The target is a DUF4404 domain-containing protein from Oceanospirillaceae.

Target sequence: MPETAIKEQLQALHQALGEHPELDNETKQLMQQVAQDIENMEQGDASDIAAGLKEQVIHFDNDHPTLAAVVRQIIDTLGRIGV

Starting nanobody (VHH) binder, numbered sequentially like the target: EVQLVESGGGVVQPGGSLRLSCAASGFTYIPYSMYWYRQAAGIERELIASIRSSGSAYYVDSVKGRFTISRDNSENTMYLQMNSLRAEDTGLYYCTAFAKSDSSGGYVRLRHYWGQGTLVTVSS

The predicted pose of the binder on its target:
């Protein structure tokens, strides 16, 4: 169930953010806004959020690979929520 | 209405330079990140450079040392200085942004925005 998976993935995102206090504030604020957007998304929002995250995650691969992995899981789940 | 408009593309000889601009308008909030993508004929769009609102920049290996991304948050404009251009740099260059948008419902959400692209041709 994509909705159940997205809740678990948001929990993993919050945990990953908490485990990396060295993350810059801009990254933390962006991921917090993403989590809020997912919780408040309307029909059609999933694909737009996923597209923006795909561009962001490329920049995390070198500096924050654990965060990138969680974000890629979220991107995959958003692609399935389109129902 | 949010718009991203690229300019500065053109025809240049190998070894030459071009400076691309991306004018962003209609944003209530400064974009978190802005990006340059390029698309050569028959190839998928590829990220080449990005910049955060802090000024922190990232480049793919193929353009490191030749291209410089910058942004002016007060003018909401991003630039790409392209030096030592090569034939393989030919393509359509897109400006993109990941930013909060205004919403009539009061909720501000992130959106992904794309420009229309500006053509760069490197040929002798």
């Amino acid at each position: 169930m994509p909705e159940t998976a997205i809740k678990e993935q948001l929990q993993a995102l919050h945990q990953a953010l908490g485990e990396h206090p060295e993350l810059d504030n801009e990254t933390k604020q962006l991921m917090q806004q993403v989590a809020q957007d997912i919780e408040n998304m309307e029909q059609g929002d999933a694909s737009d959020i996923a597209a923006g995250l795909k561009e962001q995650v490329i920049h995390f691969d070198n500096d924050h690979p654990t965060l990138a992995a969680v974000v890629r899981q979220i991107i995959d789940t958003l692609g399935r929520i389109g129902v | 209405e949010v718009q991203l408009v690229e300019s500065g593309g053109g025809v240049v000889q190998p070894g030459g330079s071009l400076r691309l601009s991306c004018a962003a308008s209609g944003f209530t909030y400064i974009p978190y990140s802005m990006y340059w993508y390029r698309q050569a004929a028959g190839i998928e769009r590829e990220l080449i450079a990005s910049i955060r609102s802090s000024g922190s920049a990232y480049y793919v290996d193929s353009v490191k040392g030749r291209f410089t991304i910058s942004r002016d948050n007060s003018e909401n404009t991003m630039y790409l200085q392209m030096n030592s251009l090569r034939a393989e740099d030919t393509g359509l260059y897109y400006c993109t942004a990941f930013a909060k948008s205004d919403s009539s419902g009061g909720y501000v959400r992130l959106r992904h925005y794309w420009g229309q692209g500006t053509l760069v041709t490197v040929s002798s």

All structures and binding outcomes described here are computed predictions rather than measurements.

What happens when the starting binder receives S50→V/L110→I?

The pair is predicted to weaken binding. In the starting design, binder S50 hydrogen-bonds to target H59, while binder L110 rests against target L30, Q33 and V34 and bonds to D37 through its backbone. The mutant cannot be placed reliably on the target. Valine lacks serine's hydroxyl and isoleucine branches closer to the backbone than leucine, so either replacement could be responsible.

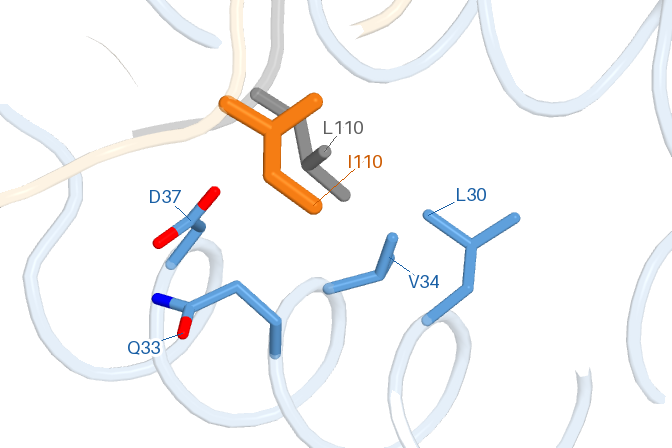
L110→I is shown with target L30, Q33, V34 and D37, with the old side chain gray, the new one orange and target residues blue. These views use one predicted model apiece and draw its polar contacts as dashes; a bond that most other predictions lack is treated as absent in the text.

How does the starting design respond to S53→D/V108→I/R111→T?

This mutant is disfavored by the calculation, and its binding geometry is uncertain. Originally, binder S53 hydrogen-bonds to target E26, the V108 backbone bonds to target Q33, and R111 forms a salt bridge with target D48. Adding a negative charge and removing a positive one may suit this acidic surface poorly, though the effects cannot be separated.

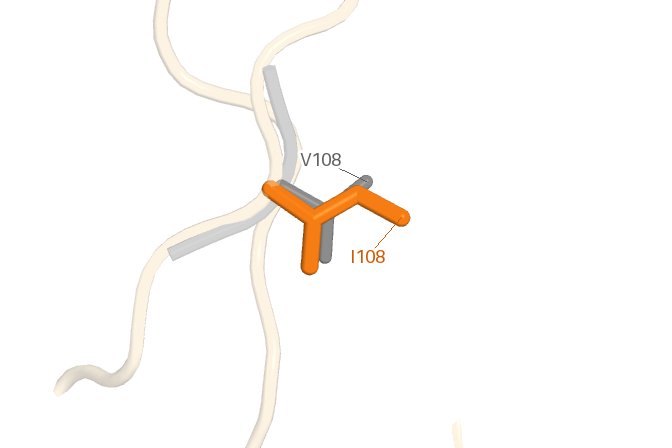
V108→I is shown with no target residue near enough to draw.

What does R52→T do on its own?

It is predicted to impair binding relative to the start. Binder R52, in CDR2, makes a salt bridge with target D24 and a hydrogen bond to T27. No dependable complex emerges for the mutant, but a short, neutral threonine probably lacks the reach and charge to stand in for arginine.

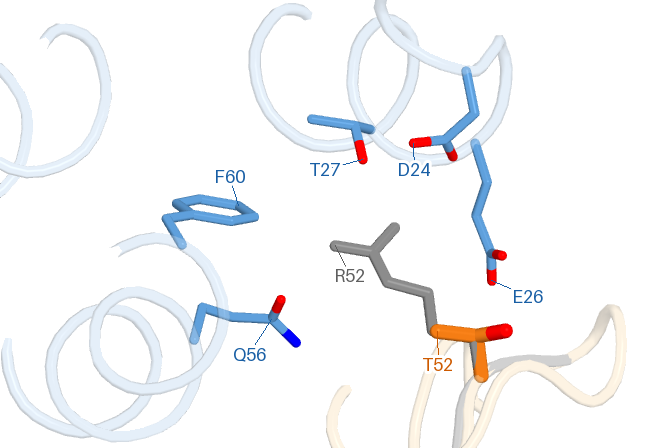
R52→T is overlaid on the earlier pose, with target D24, E26, T27, Q56 and F60.

How do neighboring tyrosines in CDR3, L110→Y/R111→Y, affect the design?

The calculation disfavors them, so the start remains the best design so far. Aromatic rings replace both the leucine lying against target L30, Q33 and V34 and the arginine paired with target D48. Extra bulk or lost charge could account for the result, but the modelled complex is too uncertain to reveal new contacts.

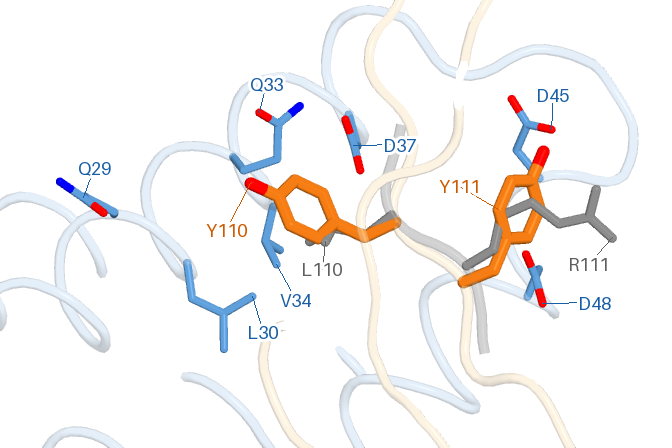
L110→Y/R111→Y is overlaid on the earlier pose, near target L30, Q33, V34, D37 and D48.

What follows from exchanging a ring for an amide with F98→Q?

This replacement is predicted to improve binding, and the mutant becomes the best design so far. Binder F98 lies against target L30, G52 and Q56. Glutamine keeps the G52 contact and hydrogen-bonds to Q56, suggesting that this site rewards a polar partner more than a large hydrophobic one. Elsewhere, binder R109 gains contact with target D37. The predicted gain comes even though binder L110 leaves target V34, H112 leaves target A51, and R111 loses its salt bridge to target D48.

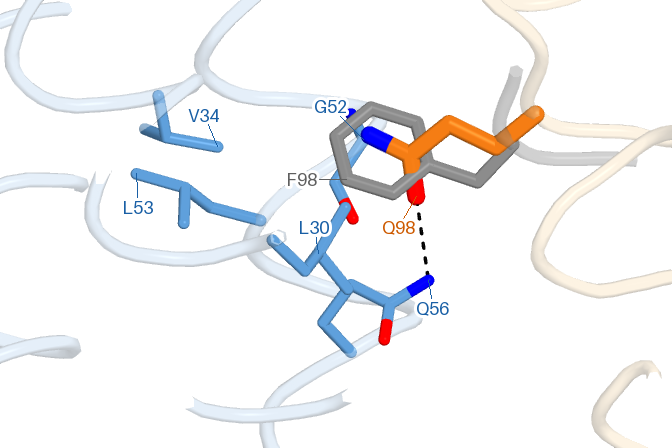
F98→Q is shown among target L30, V34, G52, L53 and Q56.

With Q98 carried forward, what is the effect of Y58→H?

Predicted binding is about the same, and the replacement is not kept. Binder Y58 leans on target I58, whereas histidine touches and hydrogen-bonds to the adjacent H59. One interaction seems to be traded for another of similar worth.

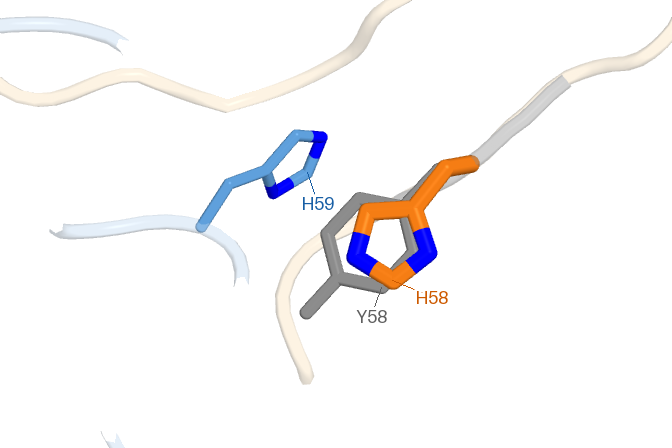
Y58→H is shown beside target H59, with the old binder overlaid on the new pose.

How does S33→T/Q98→Y/L110→Y compare with the best design so far?

It is predicted to weaken binding greatly, and no trustworthy arrangement of the complex is found. Before the change, binder S33 and Q98 both hydrogen-bond to target Q56, and binder L110 sits against target L30 and Q33. Returning a ring to position 98 may undo glutamine's advantage, but the accompanying replacements could contribute as well.

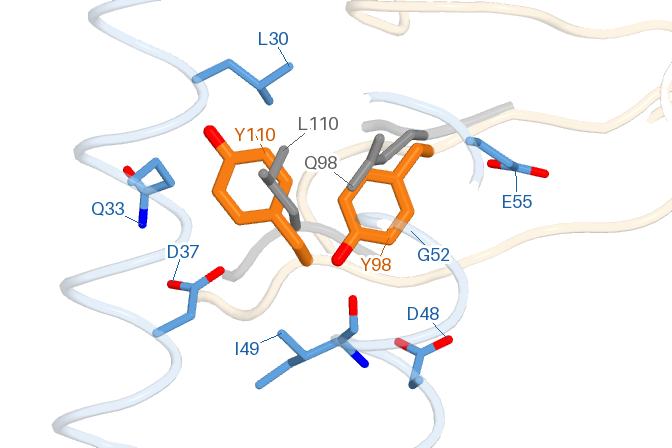
Q98→Y/L110→Y is overlaid on the earlier pose, near target L30, Q33, D37, G52 and E55.

What if the Q98 design receives Y58→H/V108→T?

The calculation finds little difference, so neither replacement is retained. Histidine again exchanges target I58 for H59. Binder position 108 bonds to target Q33 through its backbone, which threonine does just as valine did, and this may explain the tolerance. Nearby, binder L110 loses its contact with target Q33.

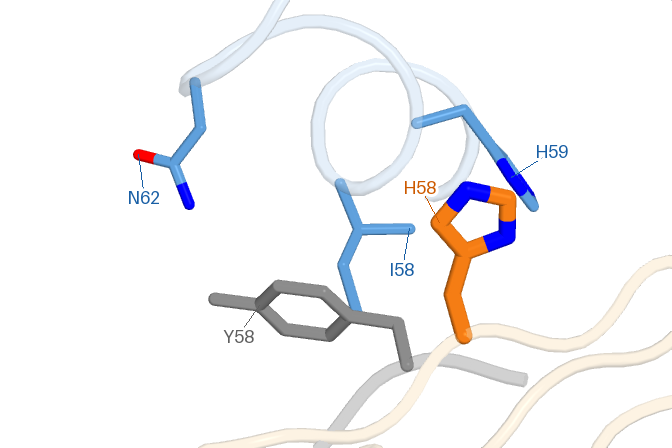
Y58→H is shown with target I58, H59 and N62.

How does the same design fare with Y58→R/Y107→L?

This combination is predicted to impair binding. Binder Y107 lies along target Q36, D37 and N40 and hydrogen-bonds to Q36 and D37, while leucine makes no consistent contact. Binder R58 touches target I58 and H59 and adds a salt bridge to D63. Binder L47 and Q98 also gain contacts, but S33, R109 and L110 lose their respective links to target Q56, D48 and Q33. Losing the tyrosine plausibly outweighs the gains, although neither replacement is tested alone.

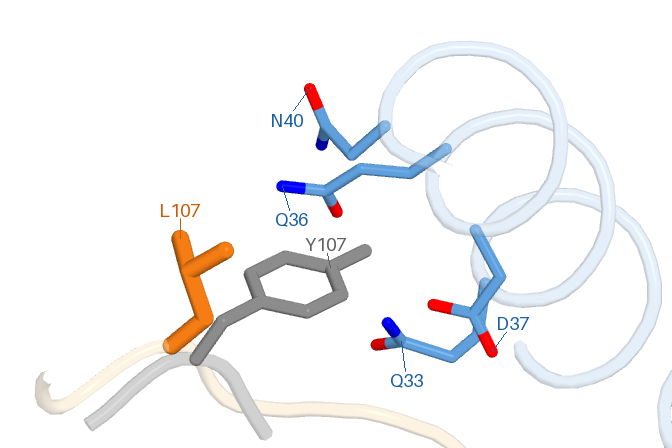
Y107→L is shown with target Q33, Q36, D37 and N40.

What comes of making Y32→E/Y58→H in the Q98 design?

The mutant is favored by the calculation and becomes the best design so far. Binder Y32 touches target E26 and L30, and glutamate keeps only L30. Binder H58 now contacts both target I58 and H59, hydrogen-bonding to the latter. In addition, binder R52 reaches target L30, and Q98 gains hydrogen bonds to target E55 and the G52 backbone. Since Y58→H alone changes little, the benefit seems to need E32, either by itself or together with histidine. The contacts of E32 do not explain why.

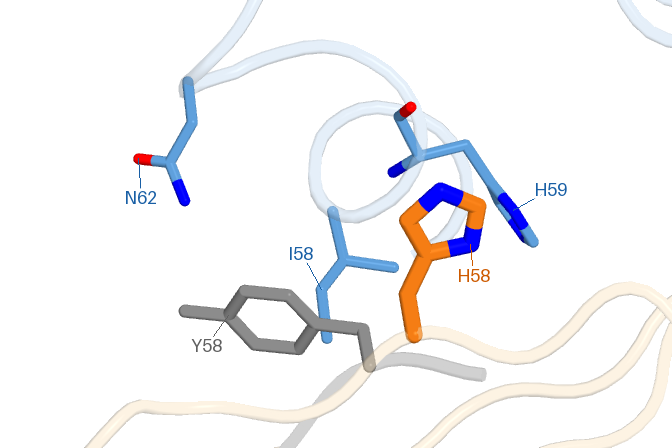
Y58→H is shown beside target I58, H59 and N62.

With E32, H58 and Q98 in place, what does R111→D/H112→R do?

Binding is predicted to be much weaker, and the mutant's position on the target is unresolved. Binder R111 only grazes target D48, but H112 fits against target A51, G52 and E55, bonding to E55 and, through its backbone, to D48. Aspartate might be repelled by target D48, and a long arginine might fit the histidine's site poorly.

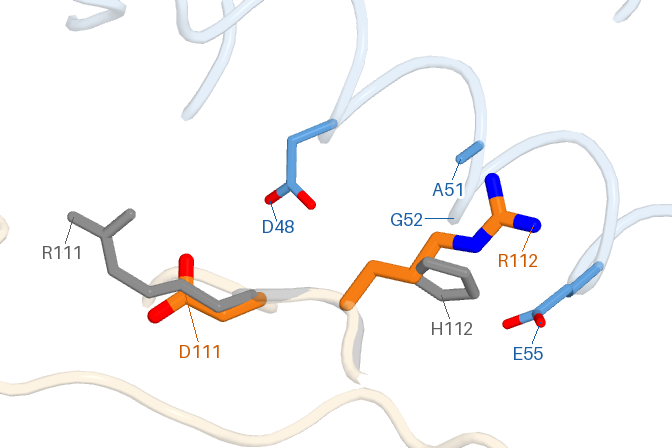
R111→D/H112→R is overlaid on the earlier pose, with target D48, A51, G52 and E55.

What happens when serine and arginine trade places in S50→R/R52→S?

The swap is strongly disfavored by the calculation. In the best design so far, binder R52 spans target E26, L30 and H59 and hydrogen-bonds to T27 and Q56, whereas serine there bonds only to E26. The new binder R50 keeps a bond to target H59 and picks up Q56, and binder Y107 gains a bond to target Q33. However, binder Q98 loses its hold on target G52 and E55. Arginine at position 50 apparently cannot substitute for arginine at 52.

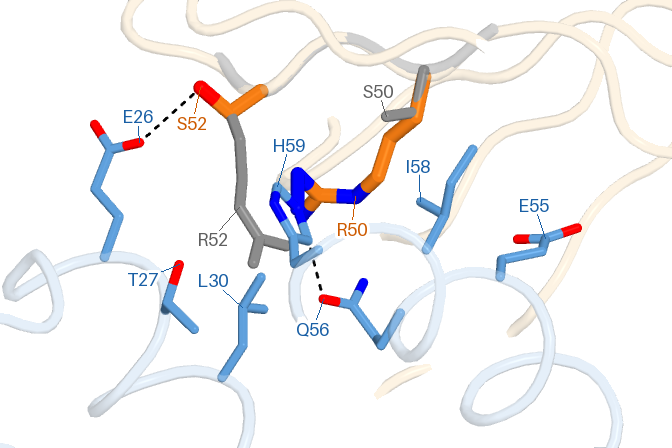
S50→R/R52→S is shown with target E26, T27, L30, Q56 and H59.

What is the effect of L110→Y as a lone replacement?

It is predicted to impair binding severely. Local contacts do not explain this: like leucine, tyrosine touches target L30 and Q33 and bonds to D37 through its backbone. Farther away, binder Q98 again loses target G52 and E55, even as binder R52 gains a salt bridge to target D24 and Y107 a hydrogen bond to target Q33. The larger ring may shift how CDR3 sits on the target helices.

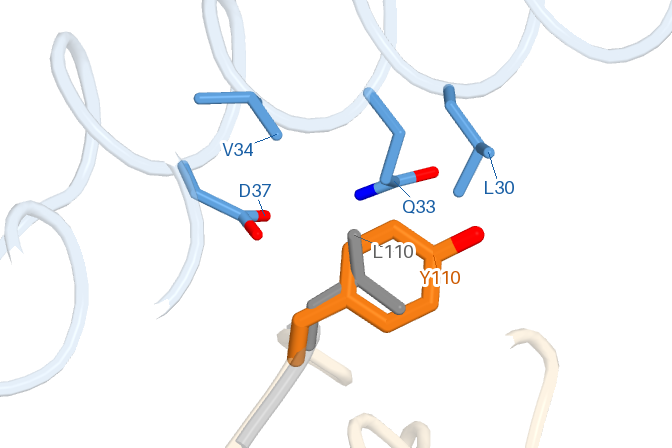
L110→Y is shown against target L30, Q33, V34 and D37.

How does the best design so far respond to R111→H?

The calculation heavily disfavors this mutant and yields no reliable binding mode. Binder R111 has only a glancing contact with target D48, which cannot account for so large an effect. Its positive charge may help near the acidic surface, or it may support the loop's shape. Either idea fits the disfavored mutants carrying threonine, tyrosine or aspartate here.

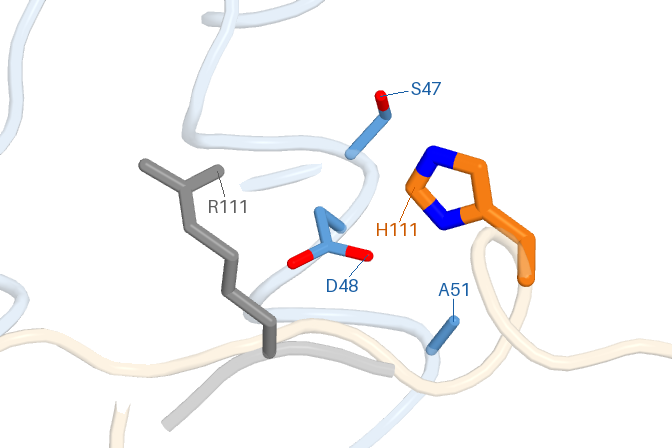
R111→H is overlaid on the earlier pose, with target S47, D48 and A51.

What results from changing CDR1 and CDR2 together with S33→N/R52→P/S53→D?

These replacements are predicted to weaken binding sharply, leaving no credible complex to inspect. Binder S33 and S53 only brush target Q56 and E26, respectively, but R52 engages a broad patch that includes target T27, Q56 and H59. Proline cannot supply arginine's hydrogen bonds and restricts the backbone, while aspartate puts negative charge near target E26. How much each replacement contributes is unknown.

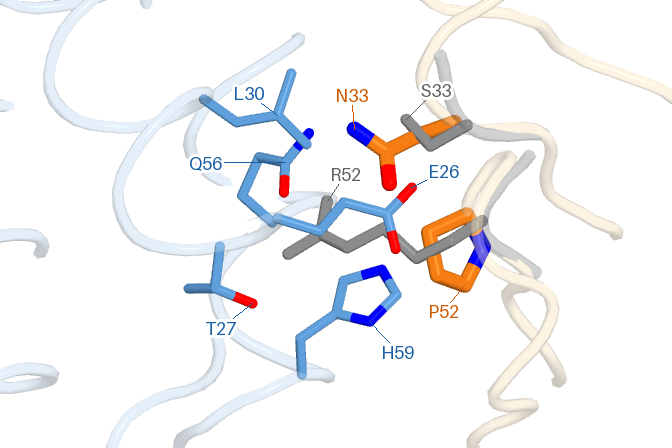
S33→N/R52→P is overlaid on the earlier pose, with target E26, T27, L30, Q56 and H59.

What happens when Y35→F/T96→A/Y107→F makes the binder less polar?

This mutant is strongly disfavored by the calculation. Each replacement removes a hydroxyl, and hydrogen bonds disappear accordingly: binder Y35 to target Q56, T96 to target E55, and Y107 to target Q36 and D37. Binder F35 still meets target E55, A96 scarcely reaches it, and F107 retains only target N40. Binder Q98 also loses target G52 and E55, while R52 gains a salt bridge to target D24. The hydroxyls appear important as a group, though none is isolated.

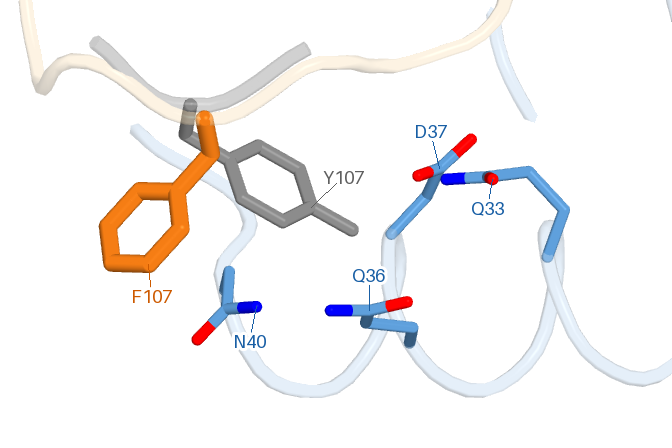
Y107→F is shown with target Q33, Q36, D37 and N40.

How does S53→R/V108→T/H112→N compare with the best design so far?

It is predicted to strengthen binding, and all three replacements are kept. Where S53 hardly reaches target E26, binder R53 bonds to it through its backbone, and T108 preserves the backbone bond to target Q33. Binder N112 gives up histidine's contacts with target A51, G52 and E55 and hydrogen-bonds to both the side chain and backbone of D48. These bonds and the added positive charge may outweigh two apparent costs: binder E32 now sits near the like-charged target E26, and Q98 loses its bond to target E55. No single replacement can be credited.

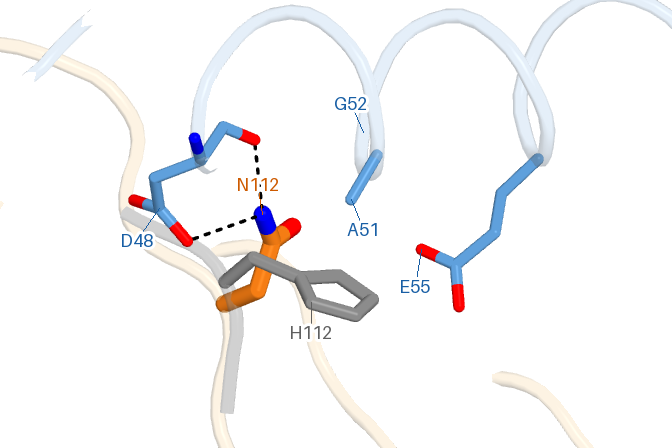
H112→N is shown with target D48, A51, G52 and E55.

The best design overall carries Y32→E/S53→R/Y58→H/F98→Q/V108→T/H112→N. It is predicted to bind far better than the start, and its interface is modelled with confidence.

Final sequence: EVQLVESGGGVVQPGGSLRLSCAASGFTYIPESMYWYRQAAGIERELIASIRRSGSAHYVDSVKGRFTISRDNSENTMYLQMNSLRAEDTGLYYCTAQAKSDSSGGYTRLRNYWGQGTLVTVSS

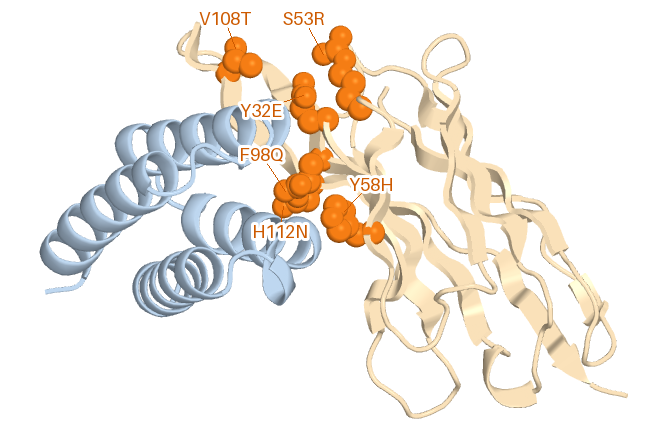
The whole final complex is shown with the target pale blue, the binder pale orange and side chains that differ from the start as orange spheres.

Against this acidic, helical surface, the predictions favor a binder rich in hydrogen-bonding side chains, with arginines in particular places. Single replacements give the clearest evidence. They favor glutamine over phenylalanine at binder position 98, facing target G52 and Q56, and leucine over tyrosine at 110, beside target Q33. They also favor keeping binder R52, which reaches target T27 and Q56, and R111, despite its sparse contacts.

Combined replacements suggest keeping the hydroxyls of binder Y35, T96 and Y107 for target Q56, E55 and D37, respectively. The favored design also has binder S50 and H58 bonding to target H59, R109 paired with target D45 and D48, and N112 bonding to target D48, although their separate contributions are unknown. Binder position 108 acts through its backbone and accepts valine or threonine.

The predictions argue against removing binder R52 or R111, placing tyrosine at 110, or stripping the interface hydroxyls. Aspartate at 53 or 111 appears only in disfavored mutants, yet E32 belongs to a favored one, so charge is best judged site by site. Distant effects deserve attention too, because several strongly disfavored mutants gain new contacts while separating binder Q98 from target G52.